The surface this binder covers lies mostly along the C-terminal helix of a winged helix DNA-binding domain-containing protein from Methanococcales, and takes in the start of the chain as well. It mixes nonpolar side chains, such as isoleucine, leucine and valine, with charged glutamates and lysines.

The target sequence: MFLKVLSKKNTKEVLYLLEKNEELYFSQLLNETGAFKSNLSNLINELIDFGLISKREEAEELKQQKIPKVYYKLTNVGKEALKIYEIEQNLEKLKKSNE

The starting design, an 80-residue helical minibinder: MRRLFERLDFDPEEGRLSRFLFEFLERVEREGTIDQVIAAYDAHARLLRAMIEEEPNERYERYRRAMLRGKREAERRRAQ

Predicted structure:
């Protein structure tokens, strides 16, 4: 579920990083989040399964690369999901101010 | 609140996504301002439209229409 997925420590960070930077490689996400590699890999697969992000292989045939670069971006679904998260954050702020 | 879930023809097999979407709406209805309620229904309708554009789905269309009805109902409440 979006809210369960969005409540995981790195989900929010990954989605916002991709919105801010449009597309990022796995190593960039790993560096920015500080997550363990296996945890980030599992999260990315889950986000892809929910349709929130997508991956794209970048061919570097001109540079003669053996391993193509893979990077990730928000889908339109992912962009819309972030808007729901923003509403949740503002709801929490309103609740705190009324206490 | 239970009536909202019943109107939306909740599907247990897709319960993880549907449950969290509707639980958030229920929370906003209970705790949010009327403007936040309107925004939540609008955001859910837009999310469902994006999902339908990726893959057509009649159940998601029903959900989207229900979100738009909820939005309009909330707008009427605000005008009162």
């Amino acid at each position: 579920m979006f809210l369960k997925v969005l409540s995981k420590k790195n989900t929010k960070e990954v989605l916002y990083l991709l919105e801010k930077n449009e597309e990022l490689y796995f190593s960039q996400l790993l560096n920015e989040t500080g997550a363990f590699k296996s945890n980030l890999s599992n999260l990315i697969n889950e986000l892809i399964d929910f349709g929130l992000i997508s991956k794209r292989e970048e061919a570097e045939e001109l540079k003669q690369q053996k391993i193509p670069k893979v990077y990730y971006k928000l889908t339109n679904v992912g962009k819309e999901a972030l808007k729901i998260y923003e509403i949740e954050q503002n709801l929490e702020k309103l609740k705190k101010s009324n206490e | 609140m239970r009536r909202l879930f019943e109107r939306l023809d909740f599907d247990p097999e897709e319960g993880r996504l549907s449950r969290f979407l509707f639980e958030f709406l229920e929370r906003v209805e209970r705790e949010g301002t009327i403007d936040q309620v309107i925004a939540a229904y609008d955001a859910h309708a837009r999310l469902l439209r994006a999902m339908i554009e990726e893959e057509p789905n009649e159940r998601y269309e029903r959900y989207r229409r229900a979100m738009l009805r909820g939005k309009r109902e909330a707008e009427r409440r605000r005008a009162q």

Every structure and outcome here is computed by a prediction model, and none is measured. At the start, the binder's second helix presents Phe20, Phe24 and Arg27 to the target, and its third presents His44, Leu47, Ala50 and Met51. Each design is made from the best one so far, called the reference, and compared with it.

The first design carries A39Y, in the third helix, and is predicted to impair binding. The binder's Ala39 only grazes the target's Ile87. Tyrosine could reach farther, but the model no longer places the binder with confidence, so there are no new contacts to explain the result.

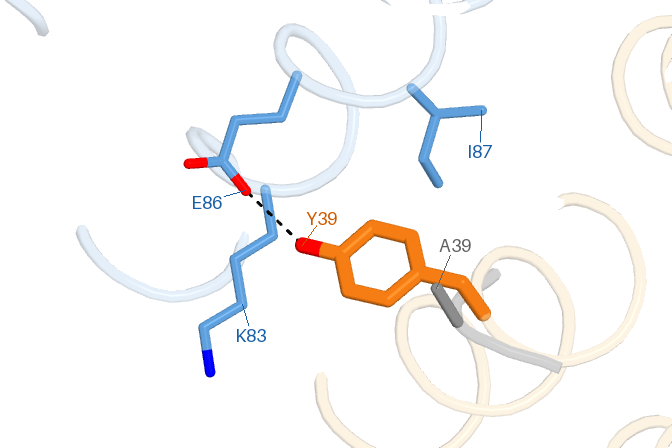
A39Y, with the old side chain in gray, the new one in orange, and the target's Lys83, Glu86 and Ile87 in blue. Only one of the repeated predictions is pictured each time, with dashes for its possible hydrogen bonds; the text goes by what most predictions agree on, which may be fewer bonds.

R16D, in the second helix, leaves the score about where it was. Arg16 has no steady partner on the target, and the aspartate just brushes the target's Met1. Elsewhere, the binder's Ala40 settles against the target's Ile87. Position 16 seems peripheral enough to tolerate a charge reversal, and the reference stays the same.

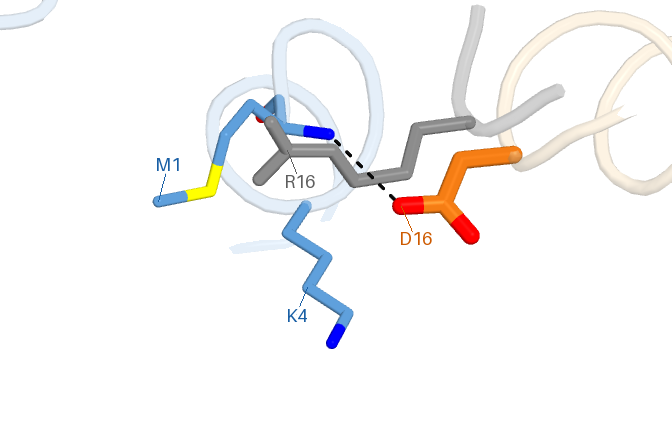
R16D beside the target's Met1 and Lys4.

Combining R16D with A39Y is computed to be unfavorable. Neither original residue has much contact with the target, yet the variant has no reliable pose. Since R16D alone is neutral and A39Y alone is expected to hurt, the tyrosine is the likelier cause.

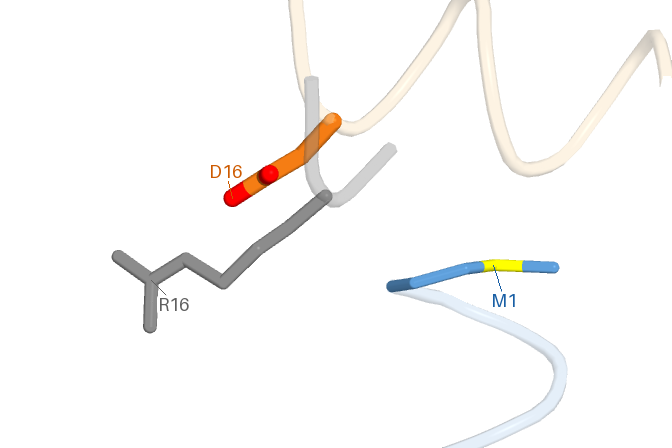
R16D near the target's Met1, with the variant laid onto the earlier design's pose.

A design with R27A and T33S is inferior by the score. The binder's Arg27 lies against the target's Leu91 and forms a salt bridge with Glu92, though it also sits near the like charge of Lys95. Thr33, in a binder loop, skims the target's Leu94. Alanine can supply neither arginine's reach nor its charge, a plausible cost, but the new pose is uncertain and the two mutations are not separated.

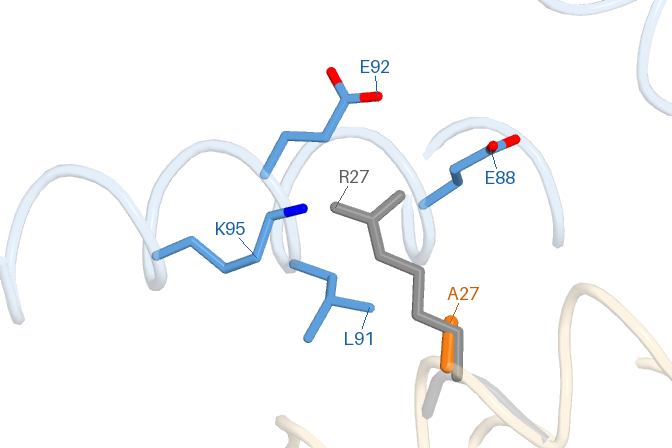
R27A among the target's Glu88, Leu91, Glu92 and Lys95.

F20R and R27T, both in the second helix, are together expected to hurt. In the reference, Phe20 rests on the target's Lys4, so an arginine here could bring two positive charges together. Threonine at 27 is short and neutral, unable to keep the salt bridge to the target's Glu92. Either might matter, and the model offers no dependable placement to decide.

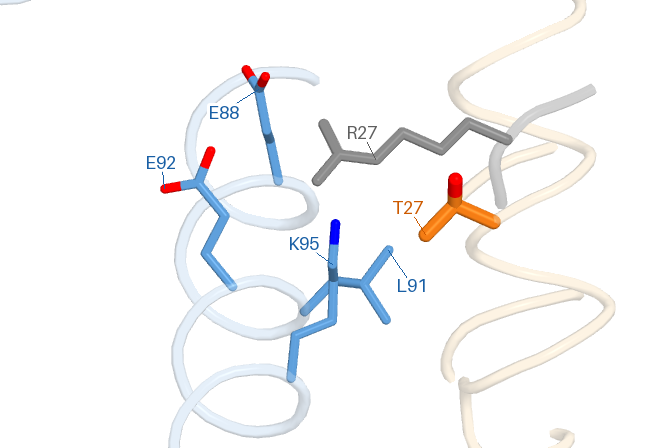
R27T with the target's Glu88, Leu91, Glu92 and Lys95.

The pair F24V and L47N is predicted to diminish binding. The binder's Phe24 covers the target's Ile84, Ile87 and Glu88, while its Leu47 meets the target's Val77, Glu80 and Ile84. Shrinking one and making the other polar probably weakens the nonpolar cover that two helices give Ile84, although no trustworthy pose emerges to show it.

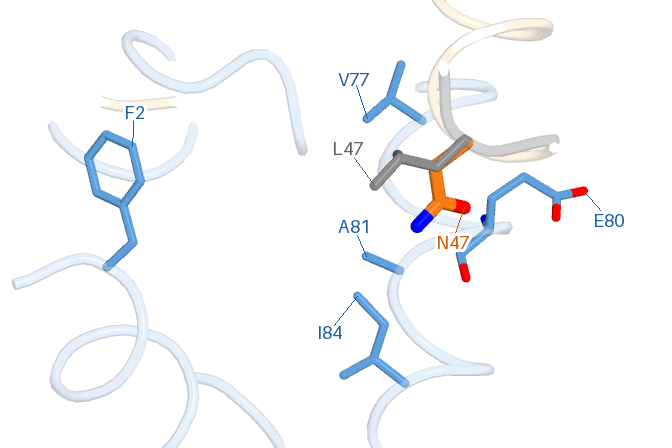
L47N facing the target's Phe2, Val77, Glu80, Ala81 and Ile84.

F20W is computed to make little difference. The larger ring trades phenylalanine's contact with the target's Lys4 for contacts with Leu6 and Ile84, while the binder's Arg27 stops leaning on the target's Leu91. The gains and losses may cancel, and the starting design remains the reference.

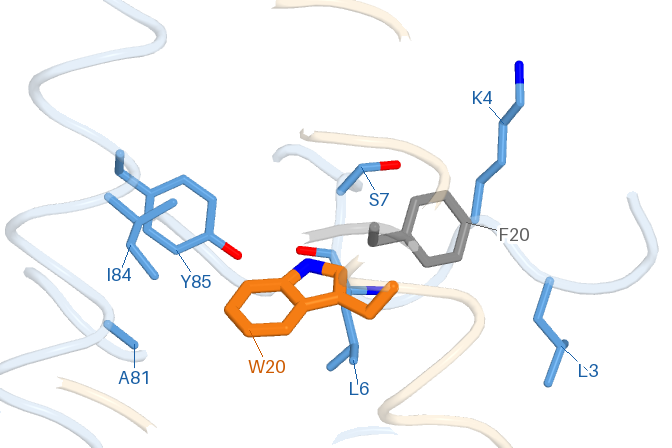
F20W among target residues including Lys4, Leu6 and Ile84.

Q36L and A39Y, about a turn apart on the third helix, are predicted to boost binding greatly. Gln36 only skirts the target's Ile87, Asn90, Leu91 and Leu94, whereas leucine nestles against the first three. Tyr39 now lies against the target's Glu86 and Ile87 and hydrogen bonds to Glu86. The binder shifts, bringing its Leu21, Thr33 and Ala40 onto the target's Leu3, Leu94 and Ile87, respectively.

A39Y alone is unfavorable, so its effect appears to depend on context. Perhaps leucine, better suited than glutamine to this largely nonpolar patch, seats the helix where the tyrosine can be useful. This design becomes the reference, and both mutations carry forward.

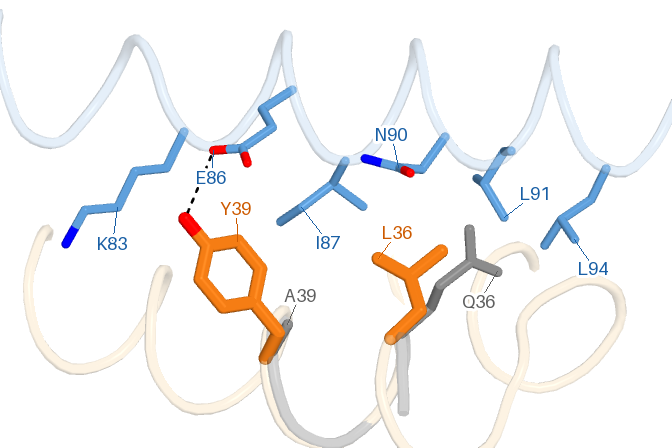
Q36L and A39Y along the target's Glu86, Ile87, Asn90, Leu91 and Leu94.

Against this new reference, S18A with Y39D is expected to hurt. Position 18, in the second helix, has no lasting target contact either way. Asp39 still meets the target's Ile87 but loses Glu86, whose negative charge may repel it. The pose shifts: the binder's Ala50 gains the target's Asn76, but Ala43 leaves the target's Lys83, and Leu47 and Met51 leave its Phe2. The contacts point toward Y39D, though the pair cannot establish that.

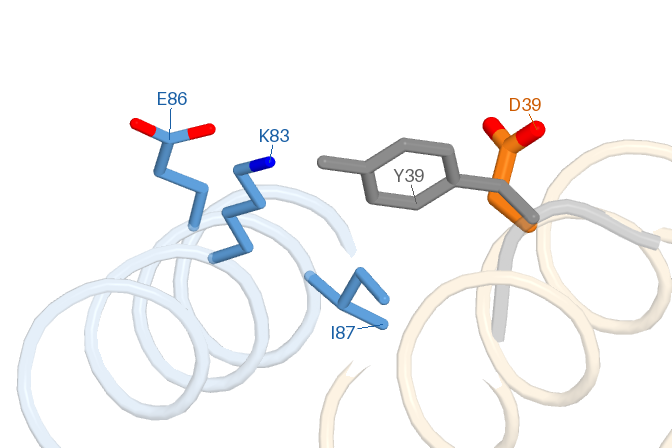
Y39D next to the target's Lys83, Glu86 and Ile87.

G32L, in the loop between the second and third helices, is computed to be strongly unfavorable. Gly32 makes only glancing contact with the target's Leu91 and Leu94, and with leucine the binder's placement becomes uncertain. Contacts do not explain this, but the loop may need glycine's small size or its freedom to adopt unusual backbone angles.

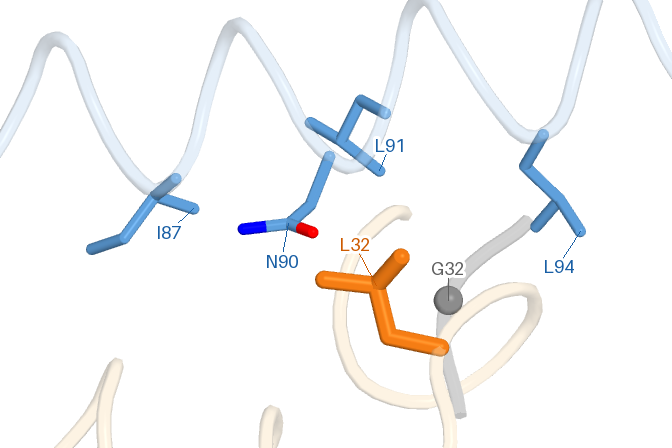
G32L near the target's Ile87, Asn90, Leu91 and Leu94.

The single mutation F24N is predicted to impair binding. Where phenylalanine presses on the target's Ile84, Ile87 and Glu88, asparagine hardly reaches the two isoleucines. The binder's Leu21, Tyr39 and Ala43 also lose their packing against the target's Leu3, Glu86 and Lys83, respectively. A small polar amide seems a poor match for this greasy patch.

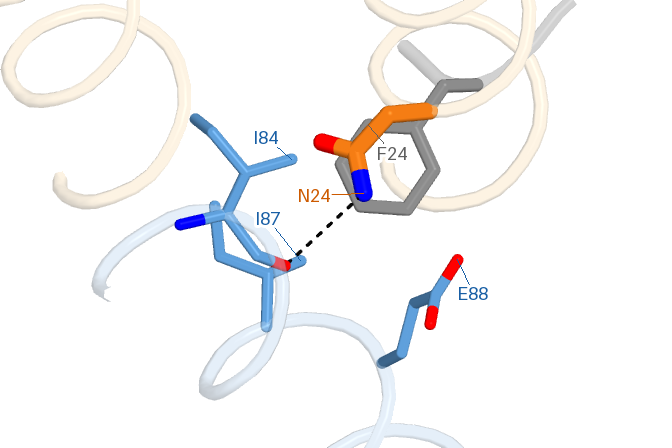
F24N opposite the target's Ile84, Ile87 and Glu88.

With Y39L, the design is far inferior by the score. Leucine gives up both the hydrogen bond and the packing with the target's Glu86, and merely grazes Ile87. The binder's Ala43 comes off the target's Lys83, and a new salt bridge from the binder's Glu31 to the target's Lys95 does not compensate. Nonpolar character alone appears insufficient here, which suggests that tyrosine's ring and hydroxyl are useful in this setting.

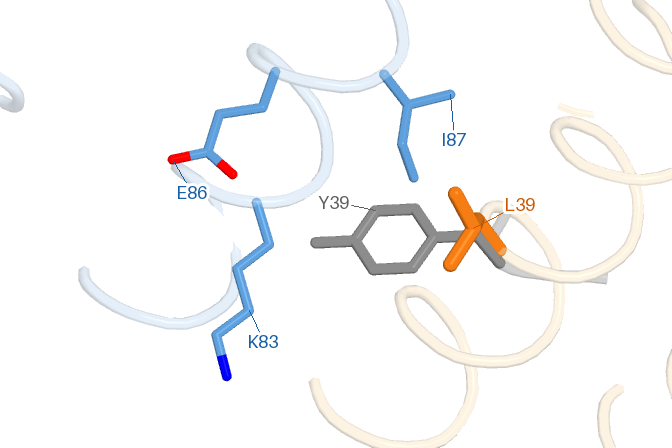
Y39L alongside the target's Lys83, Glu86 and Ile87.

H44L, in the third helix, is predicted to improve binding. His44 sits against the target's Ile84, which leucine touches only lightly. Meanwhile the binder's Phe20 gains contact with Ile84, and its Leu21 and Met51 lose the target's Leu3 and Phe2. These exchanges do not clearly explain the gain, though leucine may fit better than the more polar histidine among nonpolar neighbors. H44L joins Q36L and A39Y in the reference.

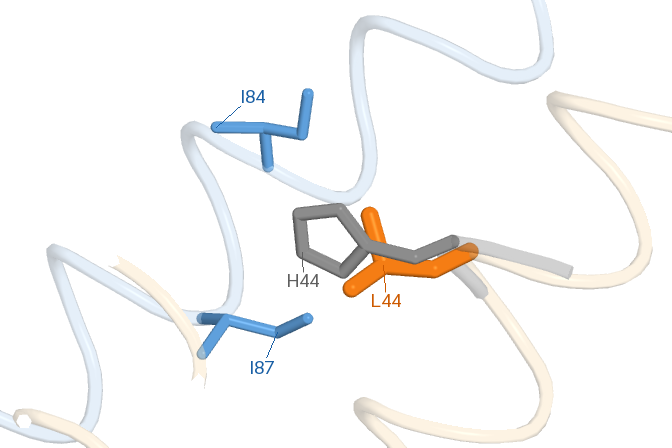
H44L by the target's Ile84 and Ile87.

V28W, in the second helix, is expected to hurt badly. Val28 scarcely meets the target's Ile87 and Leu91, while tryptophan lies across Leu91, Glu92 and Lys95 with the binder in a different pose. The bulky ring probably cannot fit the previous arrangement, so more contact at one position may come at the expense of the whole interface.

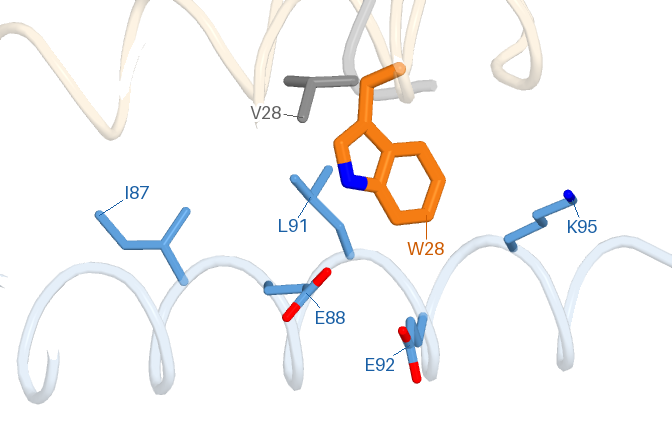
V28W with the target's Ile87, Glu88, Leu91, Glu92 and Lys95.

Together, F24Q and L47E are predicted to diminish binding sharply. In the reference, Phe24 covers the target's Ile84 and Ile87, and Leu47 fits against the target's Phe2, Glu80 and Ala81. Both mutations put polar groups on largely nonpolar surfaces, and the new glutamate could also be repelled by Glu80. With no convincing pose for the variant, these remain inferences.

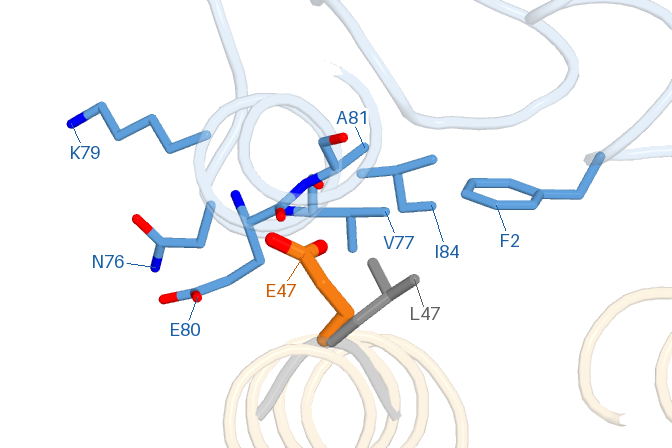
L47E near the target's Phe2, Val77, Glu80 and Ala81, with the variant laid onto the earlier design's pose.

The adjacent mutations Y39R and A40M are computed to be highly unfavorable. Arginine might seem a natural partner for the target's Glu86, but it loses tyrosine's contacts there and only brushes Ile87 and Asn90. Met40 engages the target's Ile87 less than the smaller alanine does. Among other changes, the binder's Arg27 moves its salt bridge from the target's Glu92 to Glu88, and its Phe20 and Ala43 lose the target's Ile84 and Lys83. Losing tyrosine fits the Y39L result, but methionine's bulk may contribute too.

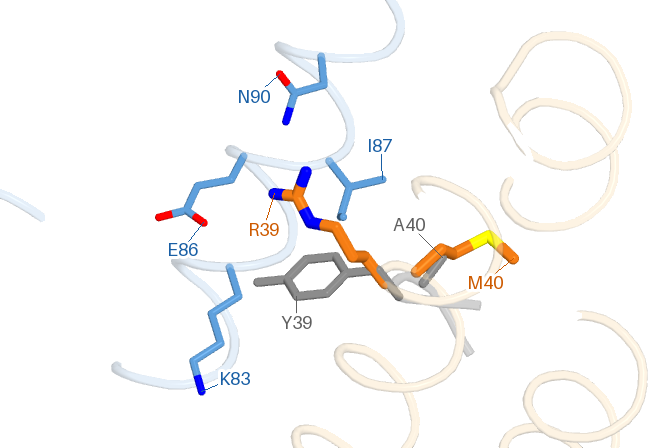
Y39R and A40M facing the target's Lys83, Glu86, Ile87 and Asn90.

R27A combined with L36Q is markedly inferior by the score. The first removes the side chain that meets the target's Leu91 and pairs with Glu92. The second restores glutamine where leucine rests on the target's Ile87, Asn90 and Leu91. The model cannot settle on a pose. This fits the idea that Tyr39 depends on Leu36, but R27A also appears in an earlier unfavorable pair, so the cost cannot be assigned to either alone.

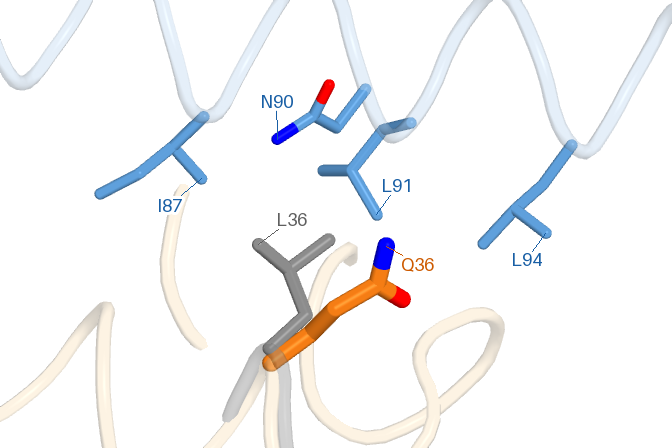
L36Q beside the target's Ile87, Asn90, Leu91 and Leu94.

R16A with F24I leaves predicted binding essentially unchanged. Alanine drops the contact that Arg16 makes with the target's Met1 in this reference, and Ile24 keeps the target's Ile84 while losing Ile87. The binder's Phe20 picks up the target's Phe2 and Leu6, and its Tyr39 gains the target's Lys83, which may offset those losses. Neither mutation is carried forward.

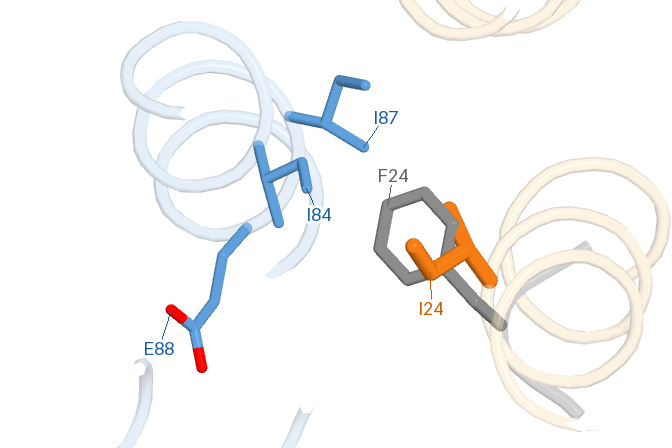
F24I across from the target's Ile84, Ile87 and Glu88.

The best design overall carries Q36L, A39Y and H44L. It is far superior to the start by the score, and its interface is modelled with confidence.

Its sequence: MRRLFERLDFDPEEGRLSRFLFEFLERVEREGTIDLVIYAYDALARLLRAMIEEEPNERYERYRRAMLRGKREAERRRAQ

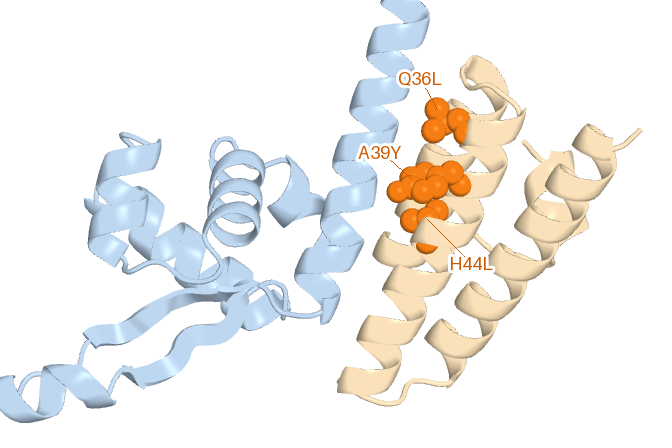
The whole final complex, with the target in pale blue, the binder in pale orange, and the side chains changed by Q36L, A39Y and H44L as orange spheres.

For this target, the predictions favor nonpolar cover over Ile84, Ile87 and Leu91, with polar partners for the glutamates beside them. On the binder, that means leucine at 36 together with tyrosine at 39, which hydrogen bonds to the target's Glu86. Position 24 suits a sizable hydrophobic side chain, with phenylalanine retained and isoleucine tolerated alongside R16A, and position 44 does better with leucine than histidine. The binder's Arg27, paired with the target's Glu92, and its Leu47, against the target's Phe2 and Ala81, also look worth keeping, though that evidence comes only from double mutations. Position 16 appears permissive, and position 20 accepts phenylalanine or tryptophan in the starting design.

The predictions disfavor polar side chains at binder position 24 and probably 47, and added bulk at Val28 or Gly32. They also argue for treating Leu36 and Tyr39 as a unit: the tyrosine is unfavorable while position 36 is glutamine, yet once the leucine is present, every design that replaces the tyrosine is inferior by the score.